# Fitting a helical minibinder to a Burkholderiaceae esterase

The site on this hydrolase, a carboxylic esterase from Burkholderiaceae, poses a problem of mixed chemistry. One helix offers a low, nonpolar face of glycine, alanine and leucine, but charged side chains flank it, and the neighboring loops expose polar backbone. A binder has to cover the greasy surface without stranding the polar groups around it.

Target sequence: MSALGLAAMGSYTVGGRAVTVEGRAKRTVALSAGLGLDYDPNGQFWIEQAYVQYFVPSTQRVEWPLVLIHGGGLTGSAWETTPDGRPGWLHDFLVAGFAVHVVDNVERGRAGFCALEGEWDGMPIVRSEQESWALYRIGDASDYVRRIPYAGQRFPYTCLGELTRRTVPRWPATIDAQRRALLALIERLGPCIVLGHSQGGGFAIELAATRPDLVRAAVALEPHGNFSSIGSVALHNRPLLLVSGDYFAQSALWRDLDAKAQGALLAWGRAGGIPHTLRLNNQGLPGHSHMMMMDEGSERIAALIVEWLSDVTAGQPRG

Starting binder sequence: MDEELKKFVKEQVEFLSELADNGNFTDESRELVEKEVKEKGYTIDEFFEALYEWFDENFDLDDLI

Predicted starting complex, target first:
């Protein structure tokens, strides 16, 4: 494993709003027999911020910072050590010379979790291990109990419990808050590269489509989301890479989502951008799940992405 | 709106995704779709309008993933 040196690391928050709670009854929270903690639920709170941890490698080879945007139910930990203990893509991108900004999106992870009653509609959700098995295309749902994955599966499914320990509750109602926080992030950074997974891939595409002045290149790993913003402004040759794994024949849902993402590439080209697709099966890399950044061999995918980023950013004016 | 056009859009996107090459939806790929669209009797604008309608049909899938 290559030595990794950092020139800097730190964190910040972006977005968010203050909320004032009034008129709630003060109460005593019992700690032990005869001892209580006074609690006043009133006051000012901050919600809807994102949290970002950043890392600057000692040898920086790419001028634009790389923003990593996790998918639904995850945090920035998705880019860290894999469930089976290998280095993750955060490591790989830092070694490749990118300054990296890792997002914990609104209302999850280190961004916090709002417990203010009635602030958002509905209940938070979290995916079970059982749902994740089929949803992430590790194997058929009926094969979960016996742990029989699809043939050739690269996800380290014997370590699935480590993934589910990293799965966090999220509020479905916070999609717009997430958009606002990510926009605030790229406005803070200026010109940058965005890479998103799943729901985060949808956000990466939206940011790139609406702010081509800031998003100089985008990478989307099996994205889903709102692609209707493509074409709202001219894309001026901005590159977009779509990365797709395996086992789509086994999932009508993911065939539908992938087809729409491929359709987004047609719209990208029409809007003046440069669309790019990378089907890992066509690159001799079969067996990748929806969680491709965690799969055995994920470092080869990261290398292809780094190579693509180097190619598409080398000719862009710094302006 | 036109169900046959929506089916055609999906078929063209799936066809191109199966032909995906080493790095871009090239001018040749776009020209191939445009040729097929015209041969089927649609305008390019009609094709893309239907594509955007398809985008909107499951706009909030994020609640499912």
């Amino acid at each position: 494993m290559s030595a990794l040196g950092l020139a800097a690391m730190g964190s910040y928050t972006v977005g968010g709003r203050a909320v004032t709670v009034e008129g709630r009854a003060k109460r005593t929270v019992a700690l032990s027999a005869g001892l209580g903690l006074d609690y006043d639920p009133n006051g000012q709170f901050w919600i809807e911020q994102a949290y970002v941890q950043y890392f600057v490698p000692s040898t920086q080879r790419v001028e634009w910072p790389l923003v990593l945007i996790h998918g639904g139910g995850l945090t920035g930990s998705a880019w860290e050590t894999t469930p089976d203990g290998r280095p993750g893509w955060l490591h790989d991108f830092l070694v490749a010379g990118f300054a990296v900004h890792v997002v914990d999106n609104v209302e999850r992870g280190r961004a916090g979790f709002c417990a203010l009653e009635g602030e958002w509609d509905g209940m938070p959700i979290v995916r079970s291990e059982q749902e994740s098995w089929a949803l992430y295309r590790i194997g058929d749902a009926s094969d979960y109990v016996r742990r029989i994955p699809y043939a050739g599966q690269r996800f380290p499914y014997t370590c699935l419990g480590e993934l589910t320990r990293r799965t966090v509750p999220r509020w479905p109602a916070t999609i717009d808050a997430q958009r606002r926080a990510l926009l605030a992030l790229i406005e803070r950074l200026g010109p940058c590269i965005v890479l998103g997974h799943s729901q985060g891939g949808g956000f990466a595409i939206e940011l790139a489509a609406t702010r081509p002045d800031l998003v100089r290149a985008a990478v989307a790993l099996e994205p889903h989301g709102n692609f209707s913003s493509i074409g709202s402004v001219a894309l001026h040759n901005r590159p977009l890479l779509l990365v797709s794994g395996d086992y789509f024949a086994q999932s009508a849902l993911w065939r539908d989502l992938d087809a729409k993402a491929q359709g987004a590439l047609l719209a990208w080209g029409r809007a003046g951008g440069i669309p790019h697709t990378l089907r890992l099966n066509n690159q001799g890399l079969p067996g990748h799940s929806h969680m491709m950044m965690m799969d055995e061999g994920s470092e080869r995918i990261a290398a292809l992405i780094v190579e693509w980023l180097s190619d598409v950013t080398a000719g862009q004016p710094r302006g | 709106m036109d169900e046959e056009l929506k089916k055609f859009v999906k078929e063209q996107v799936e066809f191109l995704s199966e032909l995906a090459d080493n790095g871009n939806f090239t001018d040749e790929s776009r020209e191939l779709v445009e040729k097929e669209v015209k041969e089927k009797g649609y305008t390019i604008d009609e094709f893309f309008e239907a594509l955007y309608e398809w985008f909107d049909e499951n706009f909030d899938l994020d609640d499912l993933i």

All structures and binding effects described here are computed, and none has been measured.

The binder has 65 residues, so any higher residue number belongs to the target. At the start, binder Val13, Phe47, Phe48, Leu51, Trp54 and Phe55 cover the target helix between Ala259 and Arg270, while the binder's C-terminal end reaches toward target Arg127, Arg170 and His224.

## Val13 to Met, Phe48 to Tyr and Leu61 to Glu

Together, these mutations improve predicted binding. Binder Met13 keeps valine's contacts with target Ala259, Gln262 and Gly263, and its longer side chain also reaches Leu266. Tyr48 lies against target Leu266 and Arg270, as phenylalanine did, and position 61 has no lasting contact before or after. Elsewhere, the backbone of binder Ala20 gains a hydrogen bond to target Asn282.

Fuller coverage of the helix and the replacement of an unused leucine with a soluble residue are both plausible benefits, but their effects cannot be separated. All three mutations are carried forward.

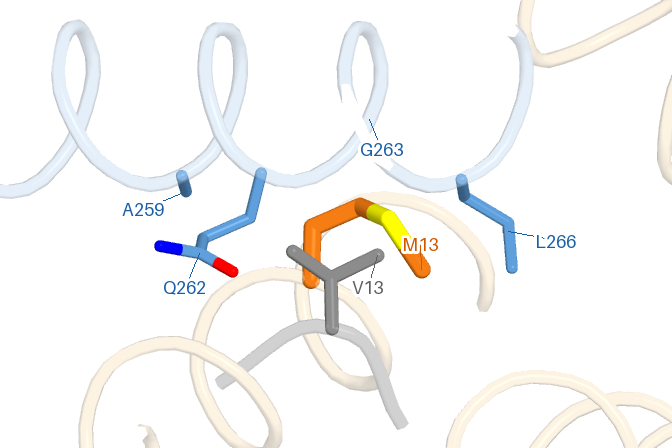
Val13 to Met, with the old side chain in gray, the new one in orange, and target Ala259, Gln262, Gly263 and Leu266 in blue. Each close-up shows one of several predicted models, with close polar atoms joined by dashes; some don't hold up in repeat predictions, and the text doesn't count them.

## Asp63 to Asn

Predicted affinity increases with this mutation near the end of the binder's third helix. The aspartate had no stable partner on the target. Asparagine hydrogen-bonds to target Gln199 and the backbone of Pro172, rests against Ile175, and bonds through its own backbone to Arg170.

The two side chains are nearly the same size, but the amide can donate hydrogen bonds and costs less to take out of water, which probably explains the better fit. Asn63 joins the best design so far.

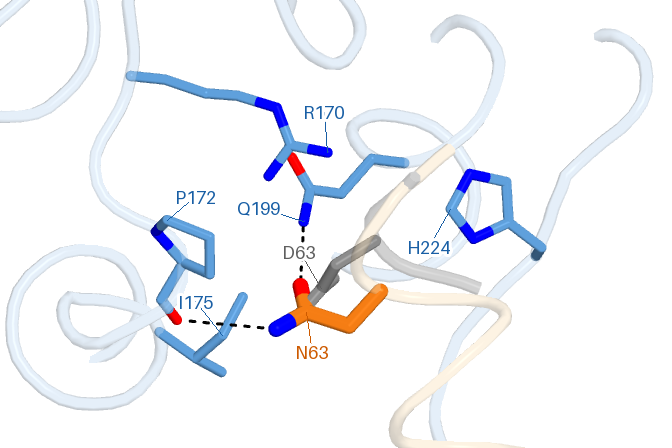
Asp63 to Asn, among target Arg170, Pro172, Ile175, Gln199 and His224.

## Asn22 to Gln, Leu51 to Lys and Asp56 to Leu

This variant ranks far lower and is discarded. It cannot be placed reliably on the target, so only the old contacts offer clues. Binder Leu51 covered target Gly263, Asp56 hydrogen-bonded to Ser228, and Asn22 only grazed Asn282. Lysine would bring a charge onto the nonpolar helix face, and leucine cannot replace the bond to serine. Either could be costly, although neither is tested alone.

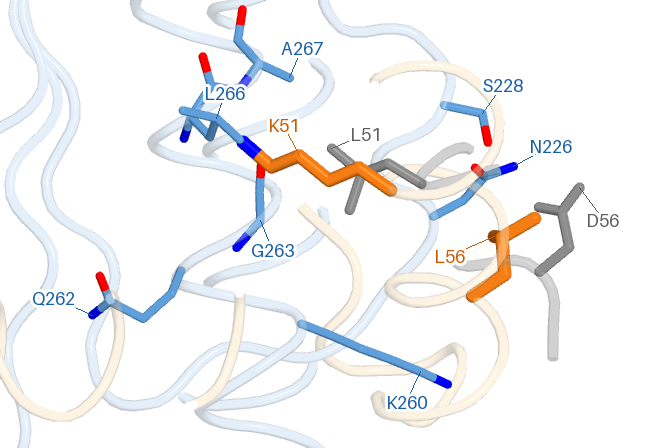
Asp56 to Leu and Leu51 to Lys, overlaid on the earlier design's pose near target Asn226, Ser228, Gly263 and Leu266.

## Asp62 to Glu

Lengthening this acid by one methylene is predicted to impair binding. Binder Asp62 formed a salt bridge with target Lys260 and a backbone hydrogen bond to His224, whereas glutamate holds no persistent contact. Nearby, binder Phe59 leaves target Gly225 and Asn226, and Leu64 leaves Pro172, although a few contacts appear elsewhere. Since the charge is the same, geometry is the likely issue. Asp62 stays.

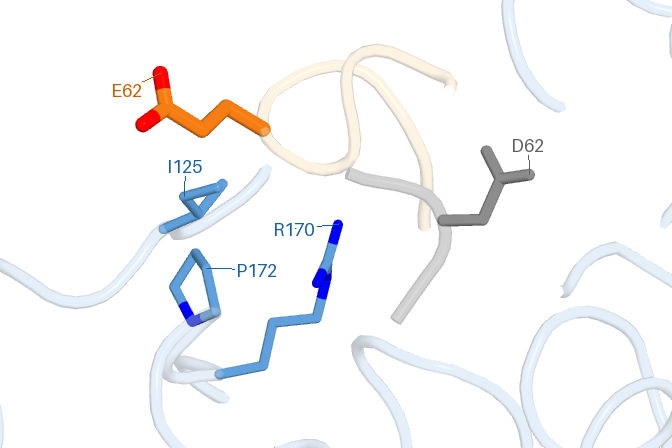
Asp62 to Glu, with the old binder superimposed on the new pose beside target Ile125, Arg170 and Pro172.

## Ser17 to Trp

Predicted affinity decreases sharply with tryptophan at this position in the first helix. Binder Ser17 hydrogen-bonded to target Asp258 and, through its backbone, to Arg279. Tryptophan presses against both residues and reaches Phe248, but makes neither bond. Covering two charged groups with a bulky ring appears to be a poor substitute for bonding to them, and serine is retained.

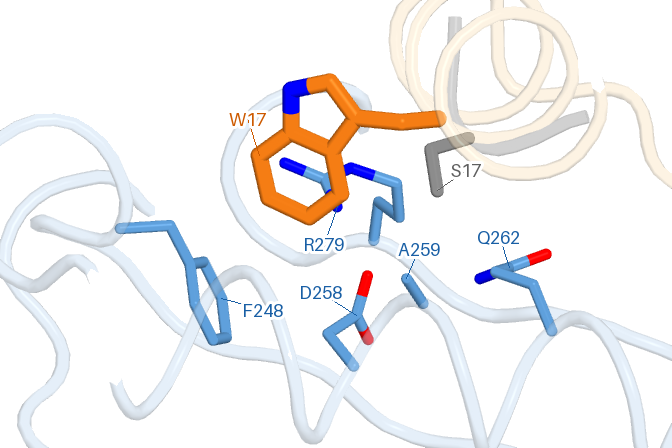
Ser17 to Trp, facing target Phe248, Asp258, Gln262 and Arg279.

## Asp27 to Leu

Predicted binding is essentially unchanged. Binder Asp27 lies in a loop and had no regular contact with the target, and leucine merely brushes target Ile274 and Pro275. These are suitable nonpolar partners, but so glancing an encounter probably buries little surface. The mutation is not kept.

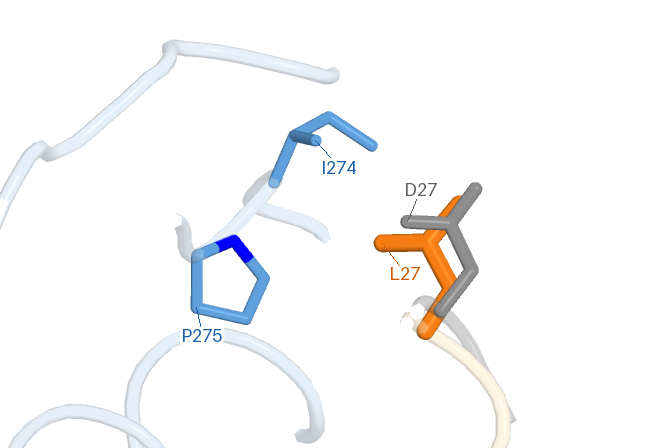
Asp27 to Leu, next to target Ile274 and Pro275.

## Asp21 to Tyr

The tyrosine variant ranks lower than the best design so far. Binder Asp21 made a salt bridge with target Arg279 and a backbone hydrogen bond to Asn282. Tyrosine lies against the arginine and loses both interactions. Aromatic rings can pair well with arginine, but here the complementary charge seems to be worth more, so Asp21 remains.

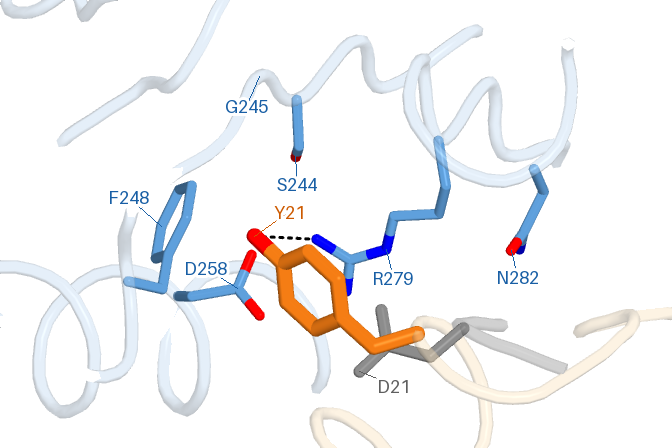
Asp21 to Tyr, with target Phe248, Asp258, Arg279 and Asn282.

## Tyr52 to Arg, Phe55 to Val and Asp56 to Asn

These three mutations in the third helix greatly reduce predicted binding. Binder Tyr52 lay against target Ser228 and Ala267 and hydrogen-bonded to the backbone of Ile230, while arginine offers only a bond to the backbone of Ser228. Val55 still meets target Phe227 and Gly263 but exchanges Ala264 for Lys260. Asn56 bonds to the backbone of Phe227, where aspartate had bonded to Ser228.

Removing two aromatic rings probably leaves the space between the target's loop and helix poorly filled, though each mutation's share is unknown. None is carried forward.

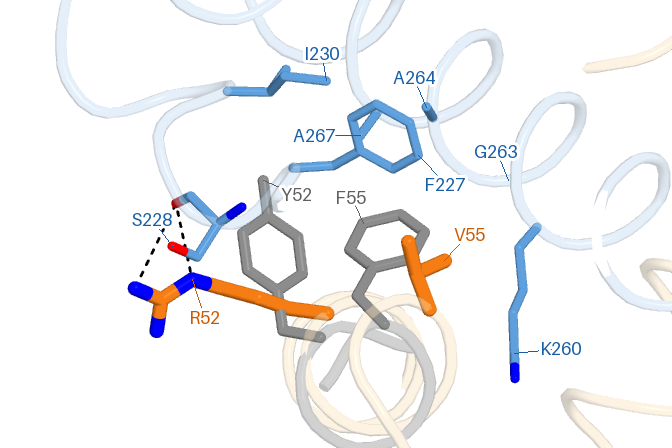
Phe55 to Val and Tyr52 to Arg, opposite target Phe227, Ser228, Ile230, Gly263 and Ala267.

## Ser17 to Leu, Asp21 to Val and Tyr48 to Asp

This combination is expected to reduce affinity and is set aside. Binder Leu17 touches target Asp258, Ala259 and Gln262 without serine's hydrogen bonds, and Val21 gives up the salt bridge to Arg279 and the bond to Asn282. Asp48 gains a salt bridge with target Arg270, as does binder Glu34, but no longer covers Leu266. The new charge pairs apparently fail to make up for the lost polar bonds and nonpolar packing.

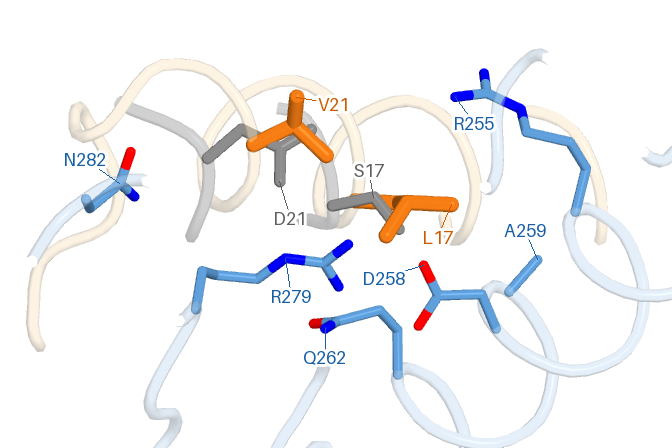
Ser17 to Leu and Asp21 to Val, near target Asp258, Gln262, Arg279 and Asn282.

## Ile44 to Leu, Trp54 to Tyr and Ile65 to Val

The variant ranks about level with the best design so far. Binder position 44 only skims target Arg270 with either side chain. Trp54 rested on target Ala259 and Lys260, whereas Tyr54 finds no consistent contact here. Val65 keeps target Leu135 and His224, trades Leu253 and Leu257 for Trp254, and adds backbone hydrogen bonds to Gly72, Ser198 and His224.

The mutations could each be neutral, or their effects could cancel. The set is not adopted.

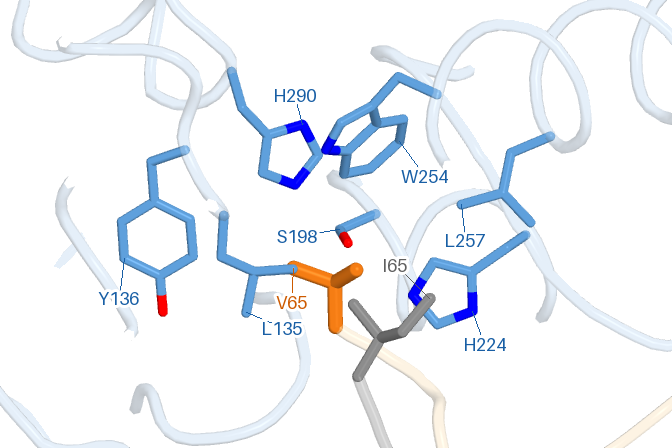
Ile65 to Val, among target Leu135, Ser198, His224, Trp254 and Leu257.

## Phe55 to Thr

Threonine here causes a large drop in predicted affinity. Binder Phe55 spanned target Phe227, Gly263 and Ala264. Threonine touches Phe227 and Lys260 but loses the glycine and alanine, and neighboring binder Asp56 shifts its hydrogen bond from Ser228 to Asn226.

Where the target's side chains are so small, the binder probably has to supply the bulk. That reading also fits the earlier variant containing Val55, and phenylalanine is kept.

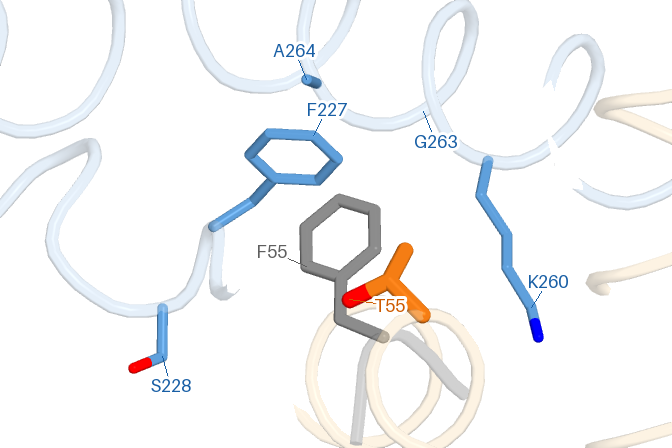
Phe55 to Thr, beside target Phe227, Lys260, Gly263 and Ala264.

## Trp54 to Tyr

On its own, this mutation is predicted to improve binding. Binder Tyr54 keeps tryptophan's contact with target Lys260 and gives up Ala259. Around it, binder Met13 moves off target Leu266 and onto Lys260, Phe55 gains Ser228, and Asp56 adds a hydrogen bond to Asn226, while Glu57 loses a backbone bond to Lys260.

The smaller ring may let its neighbors settle better, but the contacts give no clear explanation. Tyr54 is carried forward.

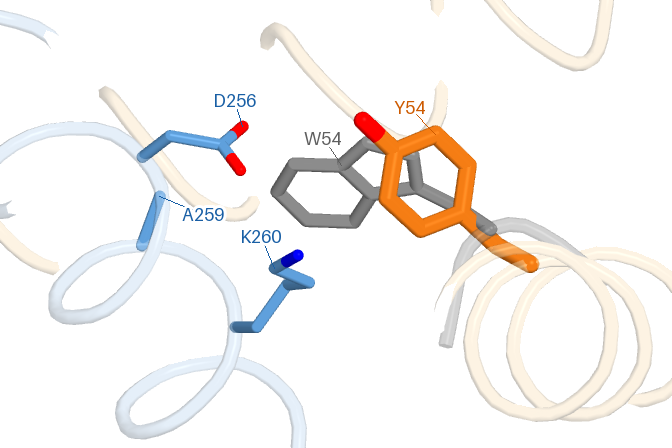
Trp54 to Tyr, alongside target Asp256, Ala259 and Lys260.

## Ile65 to Leu

Swapping the binder's terminal residue for its isomer makes little difference to predicted binding. In the best design so far, Ile65 touches target Leu257 and bonds through its backbone to Arg170. Leucine contacts His224, Leu253 and Leu257, with its backbone bonding to Arg127 instead. This region seems to accept either shape, and isoleucine stays.

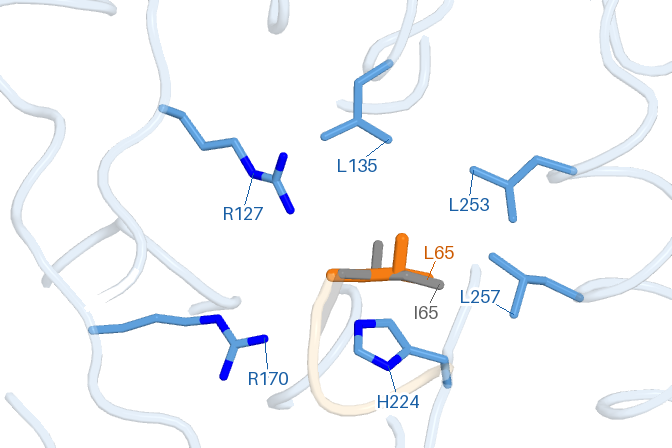
Ile65 to Leu, with target Arg127, Arg170, His224, Leu253 and Leu257.

## Ala20 to Ser, Phe59 to Ser and Asn63 to Asp

Predicted binding is reduced, and none of these mutations is kept. Binder Ser20 preserves alanine's contacts and adds a hydrogen bond to target Arg279. Ser59, however, retains only Asn226 from a patch that included Ile175 and Gly225. Asp63 loses the bonds to target Arg170 and Pro172 and makes only faint contact.

That last loss agrees with the earlier preference for asparagine, though removing the ring at position 59 may also contribute.

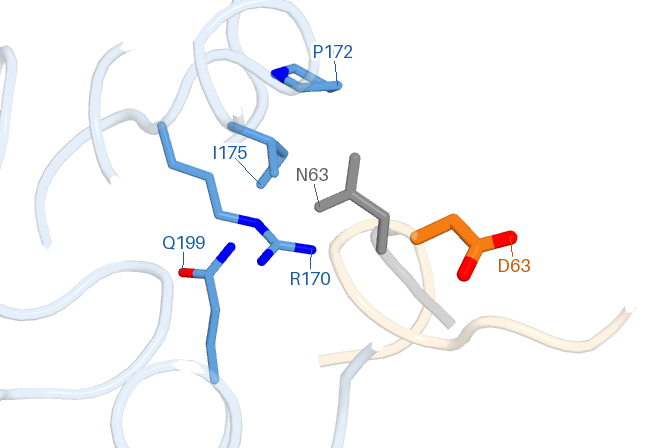
Asn63 to Asp, near target Arg170, Pro172, Ile175 and Gln199.

## Ile65 to Val

Made alone, this mutation decreases predicted affinity, so it is dropped. Binder Val65 gives up target Leu257 and the bond to Arg170. It instead contacts Leu135, Tyr136, Trp254 and His290, with a backbone hydrogen bond to His224. Meanwhile, binder Asp62 loses its own bond to His224, Phe59 leaves Ile175, and Glu14 comes close to the like charge of target Asp256.

The shorter residue may find its new seat at the expense of its neighbors. In the earlier variant that paired Val65 with Tyr54 and Leu44, a similar cost may have masked the benefit of tyrosine.

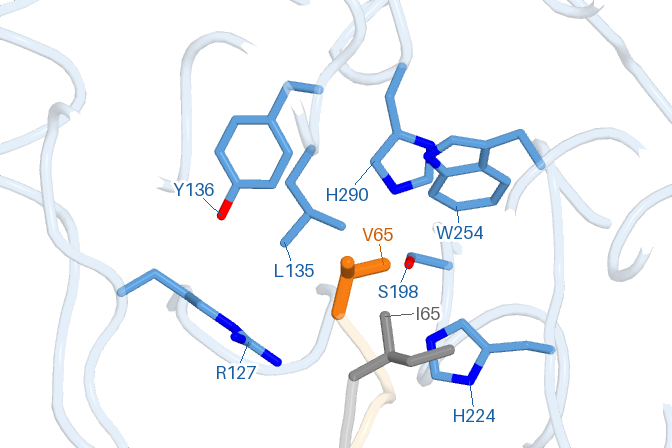
Ile65 to Val, surrounded by target Leu135, Tyr136, His224, Trp254 and His290.

## The resulting design and what the target favors

The best design overall combines Val13 to Met, Phe48 to Tyr, Trp54 to Tyr, Leu61 to Glu and Asp63 to Asn. It ranks far higher than the starting design, and its interface is predicted with confidence.

Final binder sequence: MDEELKKFVKEQMEFLSELADNGNFTDESRELVEKEVKEKGYTIDEFYEALYEYFDENFDEDNLI

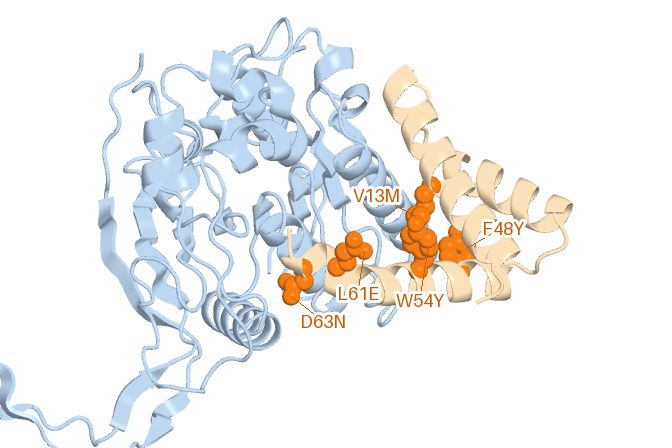
The whole final complex, with the target in pale blue, the binder in pale orange, and the side chains that differ from the start as orange spheres.

The predictions favor broad nonpolar coverage of the target helix around Gly263 and Leu266. The clearest case is binder Phe55, whose ring bridges that helix and target Phe227. Met13, Leu16, Phe47, Tyr48 and Tyr52 extend the patch, although their individual contributions are untested. Against target Lys260, position 54 does better with tyrosine than with tryptophan.

Around this center, the predictions favor short polar side chains with specific partners: binder Ser17 with target Asp258, Asp21 with Arg279, Asp62 with Lys260, and a neutral Asn63 with the backbone of Pro172. Position 65 suits isoleucine or leucine better than valine.

They argue against shrinking the ring at 55, lengthening the acid at 62, restoring the charge at 63, or putting bulky or greasy residues at 17 and 21. Less certainly, they also disfavor a charge at 51, over the nonpolar face. On this target, extra contact tends not to improve predicted binding when it displaces a well-placed hydrogen bond or salt bridge.